# Editing a nanobody against a Paenibacillus NIPSNAP domain-containing protein

The target was a NIPSNAP domain-containing protein from Paenibacillus.

Target sequence: MCIVFVEYRIDASYRLPYLEWSQRLRDDFPQVELYEGTDQPGLFVELWSGLSDEQYRFMRAVRTRKDEYAAEPGAWDGIDPERWASLGQWVPGGCAKIHIWQFQKVK

Starting nanobody, numbered sequentially rather than by an antibody scheme: QLQLVESGGGLVQAGGSLRLSCTASGSIYTMGWFRQGPGKEREFVAVINWKDGKTYYVDSVKGRFTISRDNAKNTLYLQMNSLKSEDTAVYYCAAVSPYSPDGEIYWGKGTRVTVSS

Predicted complex (target, then binder):
Amino acid sequence: MCIVFVEYRIDASYRLPYLEWSQRLRDDFPQVELYEGTDQPGLFVELWSGLSDEQYRFMRAVRTRKDEYAAEPGAWDGIDPERWASLGQWVPGGCAKIHIWQFQKVK
Amino acid sequence: QLQLVESGGGLVQAGGSLRLSCTASGSIYTMGWFRQGPGKEREFVAVINWKDGKTYYVDSVKGRFTISRDNAKNTLYLQMNSLKSEDTAVYYCAAVSPYSPDGEIYWGKGTRVTVSS
Repeated sequence: MCIVFVEYRIDASYRLPYLEWSQRLRDDFPQVELYEGTDQPGLFVELWSGLSDEQYRFMRAVRTRKDEYAAEPGAWDGIDPERWASLGQWVPGGCAKIHIWQFQKVK
Repeated sequence: QLQLVESGGGLVQAGGSLRLSCTASGSIYTMGWFRQGPGKEREFVAVINWKDGKTYYVDSVKGRFTISRDNAKNTLYLQMNSLKSEDTAVYYCAAVSPYSPDGEIYWGKGTRVTVSS
């Protein structure tokens, strides 16, 4: 059983468009929960559950713009890779500062 | 709780101008405009930080649209110049309140802008 952890900081000037975007994300994907740092305003964490390894690799490739992981068409049915395109514009330092890790549950 | 009332929509020919207004009933942290065109998803247009006046625009409207505010009237504006048919949409005022700890977004009912060729 795995979770996917996504972490980034949102520039305060973009809080409104980010929050609107994040509500649509949560409406579309019941697998994700979103948290903001209580001592770190503007630091956000997405916790994803129930993703396959293919979905994780797809999301990592698309969201961090890493060339070594080409996004395969249809790897995540019904998802438009462009849905995440705006996020990097709101993150200081861009997509390089969007951190994505997969964690396995420890028994 | 926070109420937003838009006005200023209407029919305009391409190349023309309109000014949208949105009056808020309470304290604002950030406030901005979204729009939803026929058969399209709602999209972000422009936002302004209420305290320091910093602004951000989607690329498709840069240089044509100007967001501004009047703190004394608690009112947000969107000046839309050089309008194109692609700008046809229902325009929604939106705000985040400083007293809304869960990041709740307050929405107006929208005002329709139609750009005819």

All structures and binding outcomes described here came from computational prediction, and none was measured.

## The framework face and its neighbouring loops

The first candidate changed the binder's valine 47 to leucine, tyrosine 56 to valine and isoleucine 105 to tyrosine, and was predicted to bind far worse than the starting design. Originally, Val47 had rested on target Leu16 and Pro17, Tyr56 on target Tyr14, and Ile105 on target Leu16, Leu19 and Glu20. The edited binder could not be placed reliably. Larger side chains may have crowded the target helix, but no single edit could be blamed.

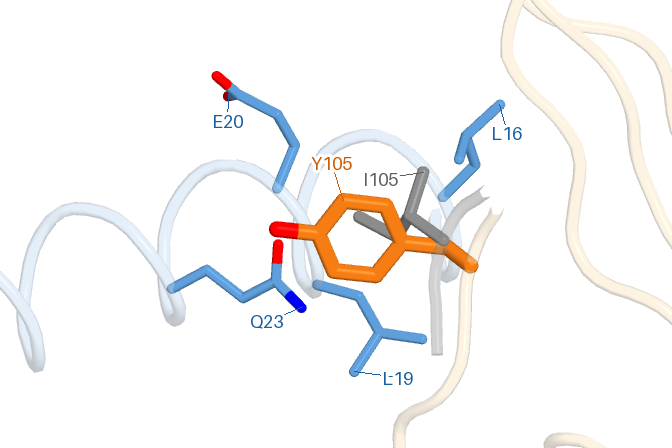
Isoleucine 105 to tyrosine, overlaid on the earlier pose near target Leu16, Leu19 and Glu20, with the old side chain gray, the new one orange and target residues blue. Dashes in these pictures mark polar contacts in a single prediction; the text goes by what most predictions agree on, which may be fewer bonds.

Changing lysine 54 to glutamine was predicted to be tolerated, with no real gain. Lys54 had only grazed target Ser13, whereas the glutamine amide formed a hydrogen bond to it, perhaps merely replacing one with water. The starting design remained the running best.

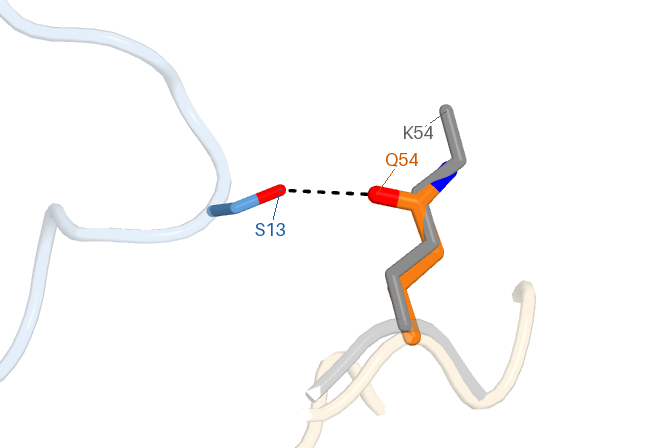
Lysine 54 to glutamine, beside target Ser13.

The edit of aspartate 102 to serine was predicted to be advantageous. Asp102 had made no lasting contact, while Ser102 hydrogen-bonded to target Glu36. A neutral hydroxyl can donate a hydrogen bond to a carboxylate that aspartate would repel, which plausibly explained the gain. This candidate became the running best.

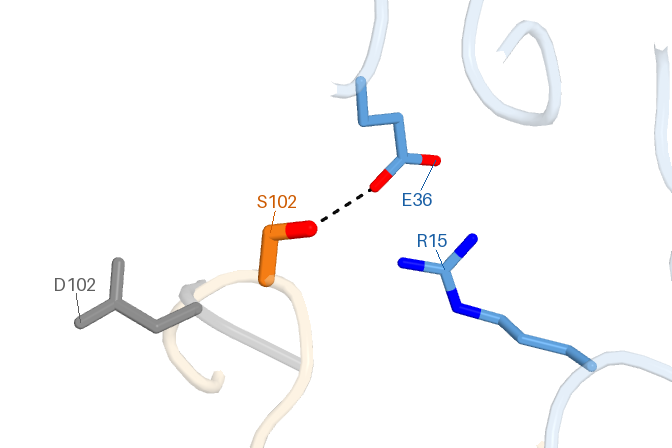
Aspartate 102 to serine, with target Arg15 and Glu36.

## Around target Arg15, Leu16 and Leu19

A candidate pairing glycine 32 to alanine with proline 101 to arginine was far inferior by the score. Ala32 pressed on target Leu16, which glycine had only brushed, but binder Ala94 lost its contact with that leucine. Neither residue at binder position 101 engaged the target steadily, although removing proline may have loosened the loop.

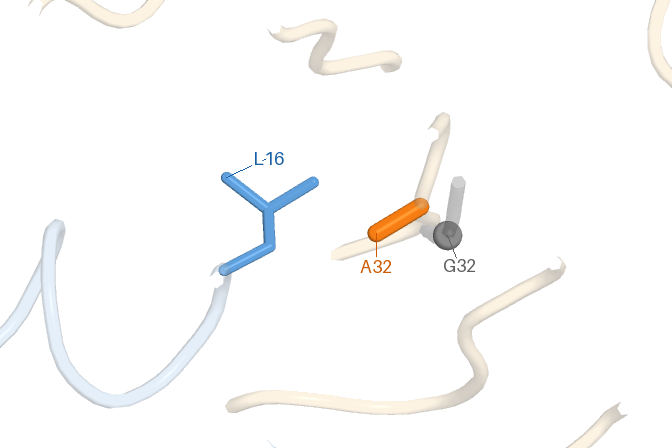
Glycine 32 to alanine, next to target Leu16.

With tyrosine 29 to lysine and glycine 103 to serine, the nanobody was predicted to bind worse. Tyr29 had lain against target Arg15, and lysine put a positive charge beside that positive side chain. Ser103 settled on target Leu19, where glycine had only skimmed Arg15 and Leu19. Repulsion may have outweighed the added packing, though the edits were not separated.

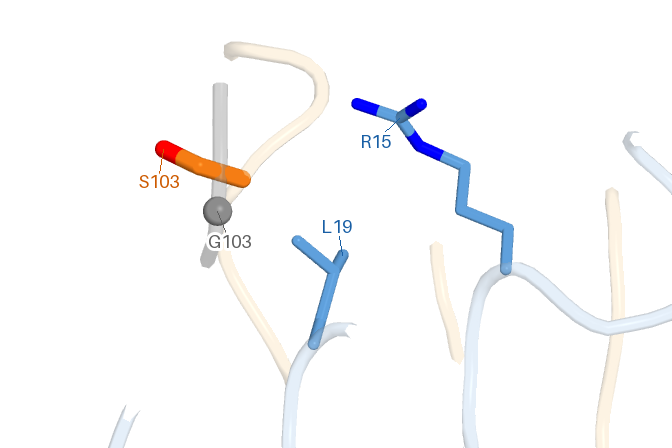
Glycine 103 to serine, near target Arg15 and Leu19.

Glycine 32 to aspartate together with valine 96 to threonine was predicted to be severely damaging. Val96 had covered target Leu16 and Leu19, with Gly32 just reaching Leu16, and afterwards no dependable binding arrangement emerged. Both edits brought polar groups toward leucines, which offer no side-chain hydrogen bonds to replace lost water.

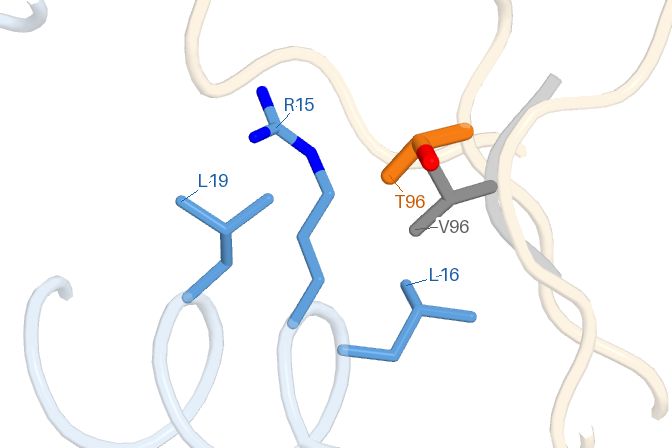
Valine 96 to threonine, with target Arg15, Leu16 and Leu19.

On its own, glycine 32 to alanine was inferior by the score. The added methyl again turned a glancing contact with target Leu16 into direct packing, so more contact did not mean a better fit. Glycine probably left room that the leucine needed, or allowed a backbone shape that alanine disfavored.

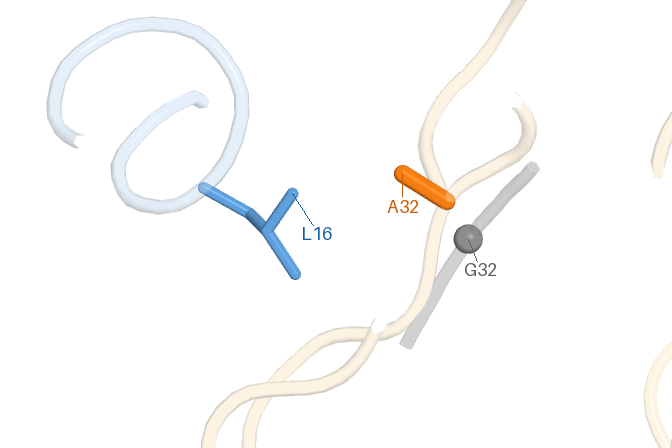
Glycine 32 to alanine, beside target Leu16.

The next candidate combined threonine 30 to serine, asparagine 49 to isoleucine and serine 102 to threonine, and was predicted to bind worse. Ser30 kept a faint contact with target Leu16 but not Ala12, and Ile49 leaned on target Ser13, which asparagine had scarcely reached. Thr102 lost the hydrogen bond to target Glu36. New contacts from binder Phe34 to target Pro17 and from binder Tyr56 to target Ser13 did not rescue the candidate, and the responsible edit remained unclear.

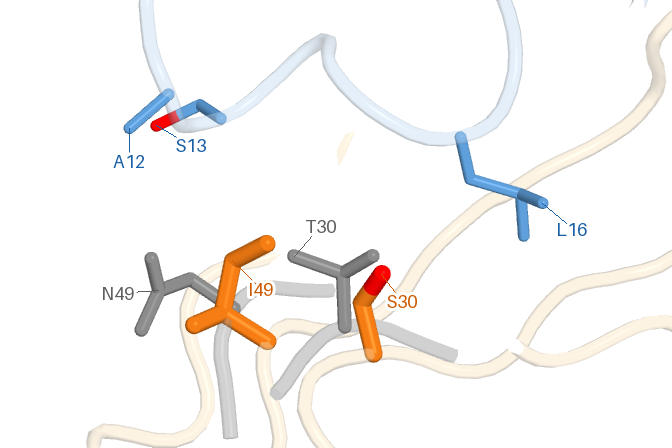
Asparagine 49 to isoleucine and threonine 30 to serine, with target Ala12, Ser13 and Leu16.

Valine 96 to leucine with glycine 103 to threonine proved superior by the score. The longer Leu96 kept target Leu16 and Leu19 and also reached Arg15, while Thr103 firmed up a marginal contact with target Leu19. Binder Phe34 gained target Pro17, although binder Tyr29 lost its packing on target Arg15 and binder Ser102 its bond to target Glu36. Fuller nonpolar coverage of the helix seemingly outweighed those losses, and both edits entered the running best.

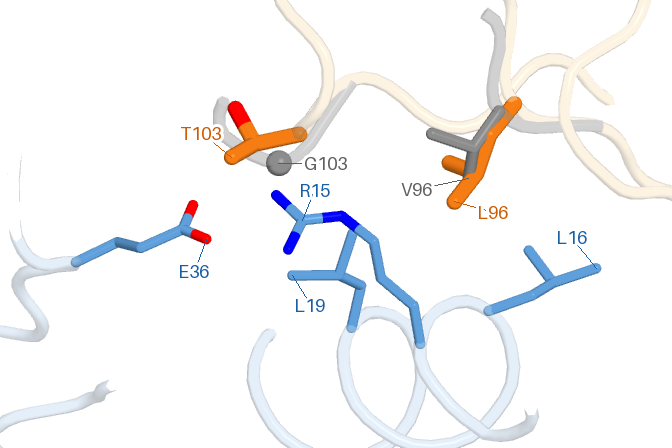
Valine 96 to leucine and glycine 103 to threonine, with target Arg15, Leu16, Leu19 and Glu36.

Against this new running best, glycine 32 to aspartate was predicted to be damaging. Asp32 lay against target Leu16, which glycine had hardly met, probably an unfavorable place for a charge. Binder Val47 shifted from target Leu16 to Tyr14, binder Asn49 gained a hydrogen bond to target Ser13, and binder Arg42 stopped packing against target Glu20.

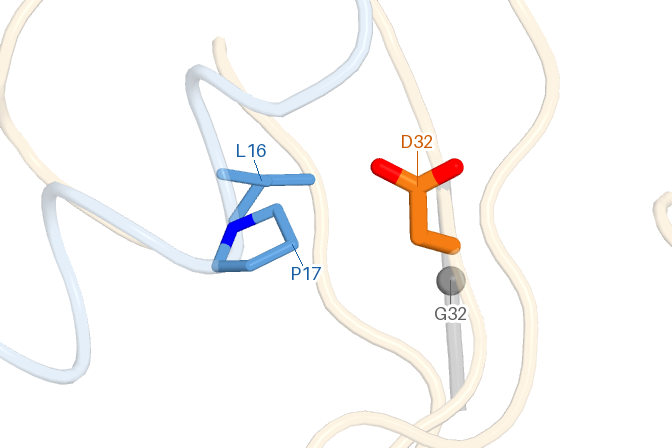
Glycine 32 to aspartate, near target Leu16 and Pro17.

A candidate carrying only glycine 32 to valine was predicted to bind far worse. Where glycine had sat lightly by target Leu16, valine gave no trustworthy complex. Since valine is nonpolar, the result suggested that bulk itself was a problem here.

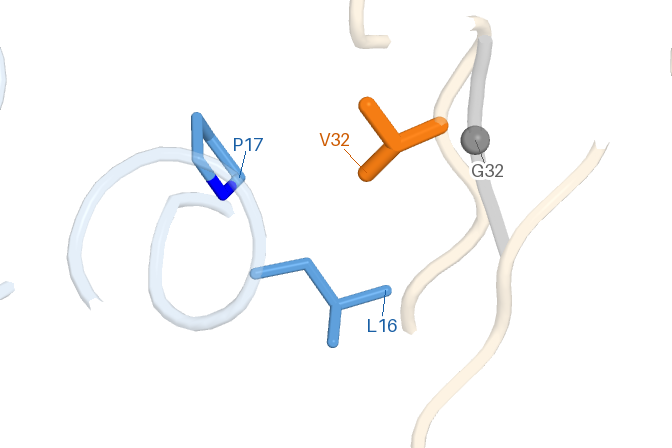
Glycine 32 to valine, near target Leu16 and Pro17.

Tyrosine 29 to glutamate plus leucine 96 to tryptophan was greatly inferior by the score. Glu29 gave up tyrosine's faint contacts with target Ala12 and Arg15. Trp96 retained target Arg15 and Leu19 but lost Leu16, and binder Arg42 no longer packed against target Glu20. The indole may have been too large to fit as leucine had, though its effect was not isolated.

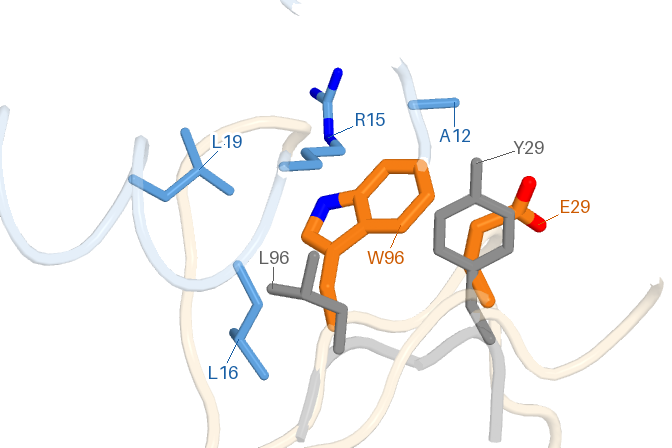
Leucine 96 to tryptophan and tyrosine 29 to glutamate, with target Ala12, Arg15, Leu16 and Leu19.

## The target's Ser13 loop and adjoining helix

Together, threonine 30 to alanine, lysine 54 to isoleucine and tyrosine 56 to arginine were predicted to be advantageous. Ala30 gave up threonine's contact with target Leu16, and Ile54 grazed target Ser13, where lysine had made no steady contact. Arg56 kept tyrosine's packing on target Tyr14 and added both packing and a hydrogen bond at Ser13.

Elsewhere, binder Asn49 packed against target Ser13 and bonded to its backbone, binder Tyr29 regained target Arg15, and binder Thr103 left target Leu19. A closer polar fit to the loop may have produced the gain. All three edits were carried into the running best.

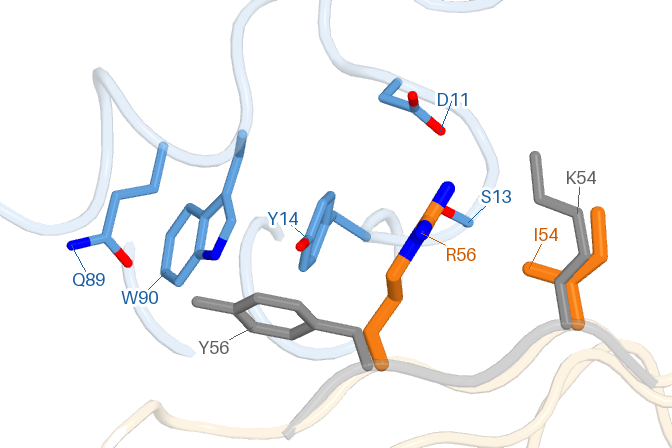
Tyrosine 56 to arginine and lysine 54 to isoleucine, with target Asp11, Ser13, Tyr14, Gln89 and Trp90.

Far worse binding was predicted for tyrosine 29 to alanine, alanine 94 to leucine and leucine 96 to tryptophan. Tyr29 had contacted target Arg15, Ala94 target Leu16, and Leu96 both of these and Leu19. The candidate had no reliable placement, possibly because two enlarged side chains competed for the space around target Leu16.

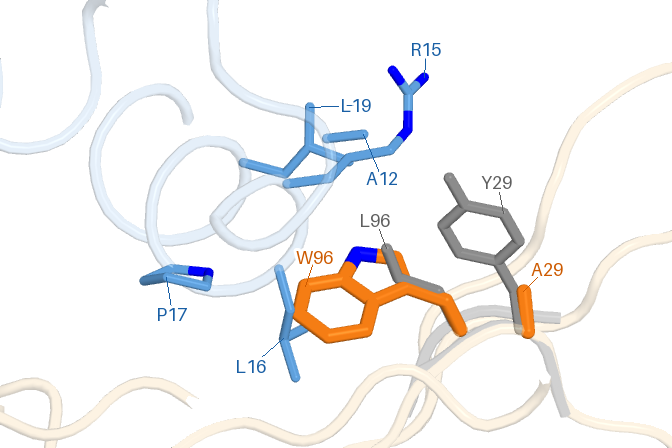
Leucine 96 to tryptophan and tyrosine 29 to alanine, overlaid on the earlier pose near target Arg15, Leu16 and Leu19.

Returning arginine 56 to tyrosine while changing serine 102 to threonine was predicted to be tolerated, leaving the running best unchanged. Tyr56 kept target Tyr14 and exchanged the Ser13 contacts for a hydrogen bond to target Gln89. Ser102 had by now bonded to target Arg15, and Thr102 held that partner through a backbone hydrogen bond. Binder Thr103 also regained target Leu19. Arginine therefore did not appear essential at position 56.

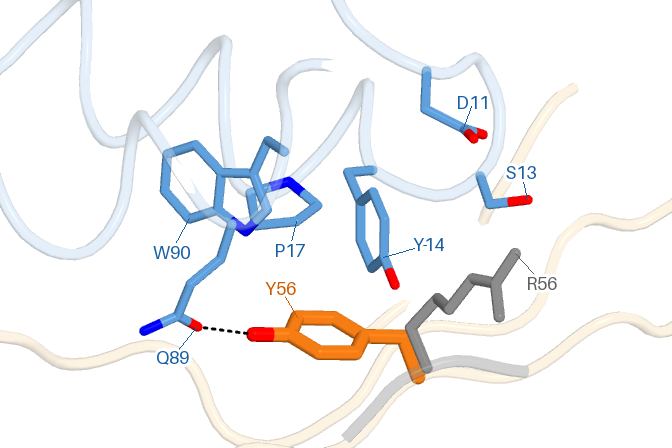
Arginine 56 to tyrosine, with target Ser13, Tyr14 and Gln89.

When arginine 56 to tyrosine came with leucine 96 to valine and isoleucine 105 to valine, the candidate was far inferior by the score. Tyr56 lay against target Ser13 and Tyr14 without arginine's hydrogen bond. Val96 kept target Leu16 but lost Arg15 and Leu19, and Val105 kept both target leucines but lost Glu20. Because tyrosine had just been tolerated, the shortened side chains over the helix were the likelier cause.

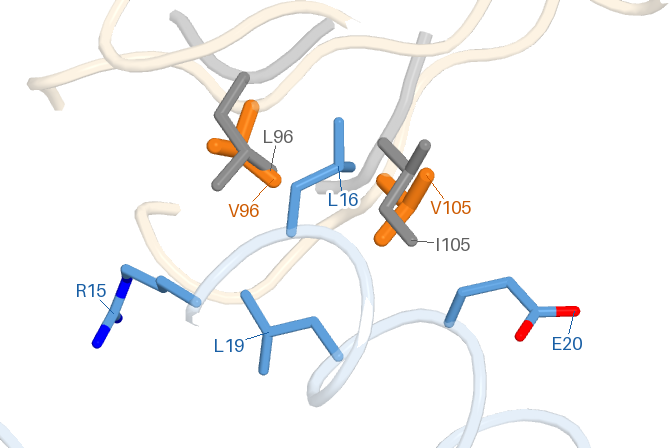
Isoleucine 105 to valine and leucine 96 to valine, with target Arg15, Leu16, Leu19 and Glu20.

Glycine 32 to isoleucine with serine 102 to tyrosine was predicted to be highly damaging. Gly32 had bordered target Leu16 and Ser102 had bonded to target Arg15, but the new complex was too uncertain for contacts to be read. Crowding at position 32 would fit the earlier candidates, although the tyrosine may have contributed.

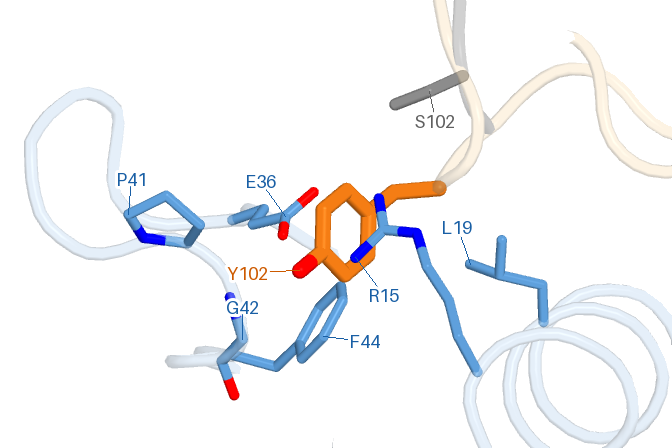
Serine 102 to tyrosine, overlaid on the earlier pose near target Arg15, Leu19 and Glu36.

A candidate with glycine 32 to leucine, arginine 56 to lysine and alanine 95 to tyrosine was predicted to bind much worse. Gly32 and Ala95 had both lightly touched target Leu16, while Arg56 had held target Ser13 and Tyr14. No convincing arrangement remained, and added bulk near target Leu16 was again a plausible cause.

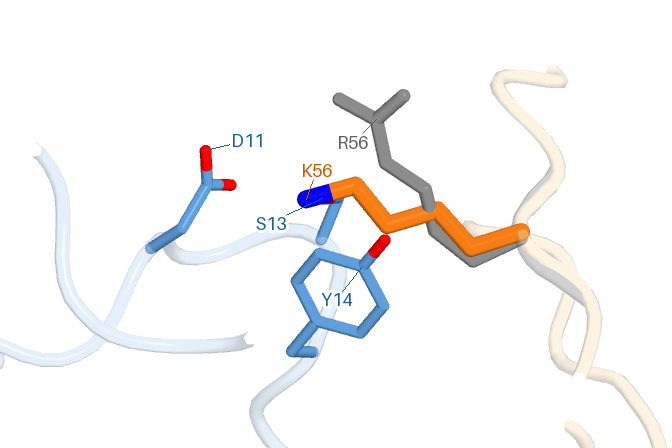
Arginine 56 to lysine, overlaid on the earlier pose near target Asp11, Ser13 and Tyr14.

## The whole interface

The best design overall carried threonine 30 to alanine, lysine 54 to isoleucine, tyrosine 56 to arginine, valine 96 to leucine, aspartate 102 to serine and glycine 103 to threonine. It was predicted to bind far better than the starting nanobody, with a confidently modelled interface.

Final sequence: QLQLVESGGGLVQAGGSLRLSCTASGSIYAMGWFRQGPGKEREFVAVINWKDGITRYVDSVKGRFTISRDNAKNTLYLQMNSLKSEDTAVYYCAALSPYSPSTEIYWGKGTRVTVSS

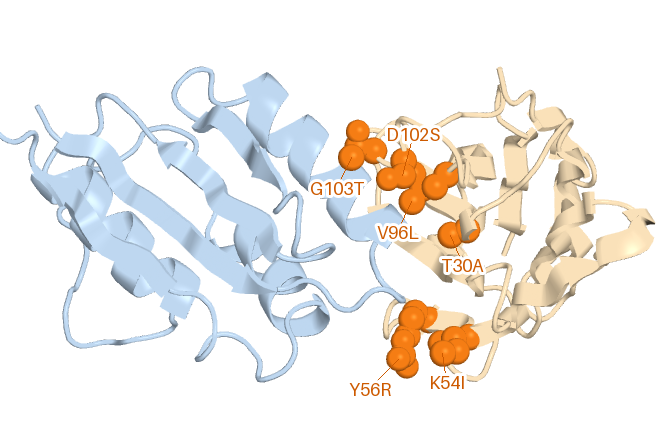
The whole final complex, with the target pale blue, the binder pale orange and side chains that differ from the start as orange spheres.

The predictions favored a closely fitted nonpolar surface around target Leu16, Pro17 and Leu19, supplied by binder Phe34, Phe44, Val47, Ala94, Leu96 and Ile105. The best designs had medium-sized aliphatic side chains at 96 and 105 and kept glycine at 32. Further along the helix, binder Trp107 rested on target Glu20, and salt bridges joined binder Arg42 to target Glu20 and binder Glu41 to target Arg24. These three residues and the two phenylalanines were never edited, so their importance went untested.

At the edges, the predictions favored a small hydroxyl side chain over aspartate at binder position 102, and the best design kept Tyr29 against target Arg15. Binder Asn49 offered a hydrogen bond to the target's Ser13 loop, while either arginine or tyrosine at 56 could cover target Tyr14.

The clearest thing to avoid was a side chain at binder position 32. With less certainty, since the edits came in combination, the predictions also disfavored bulky residues at 94 and 95, tryptophan or a polar residue at 96, shortening 96 and 105 together, and a positive charge at 29 beside target Arg15.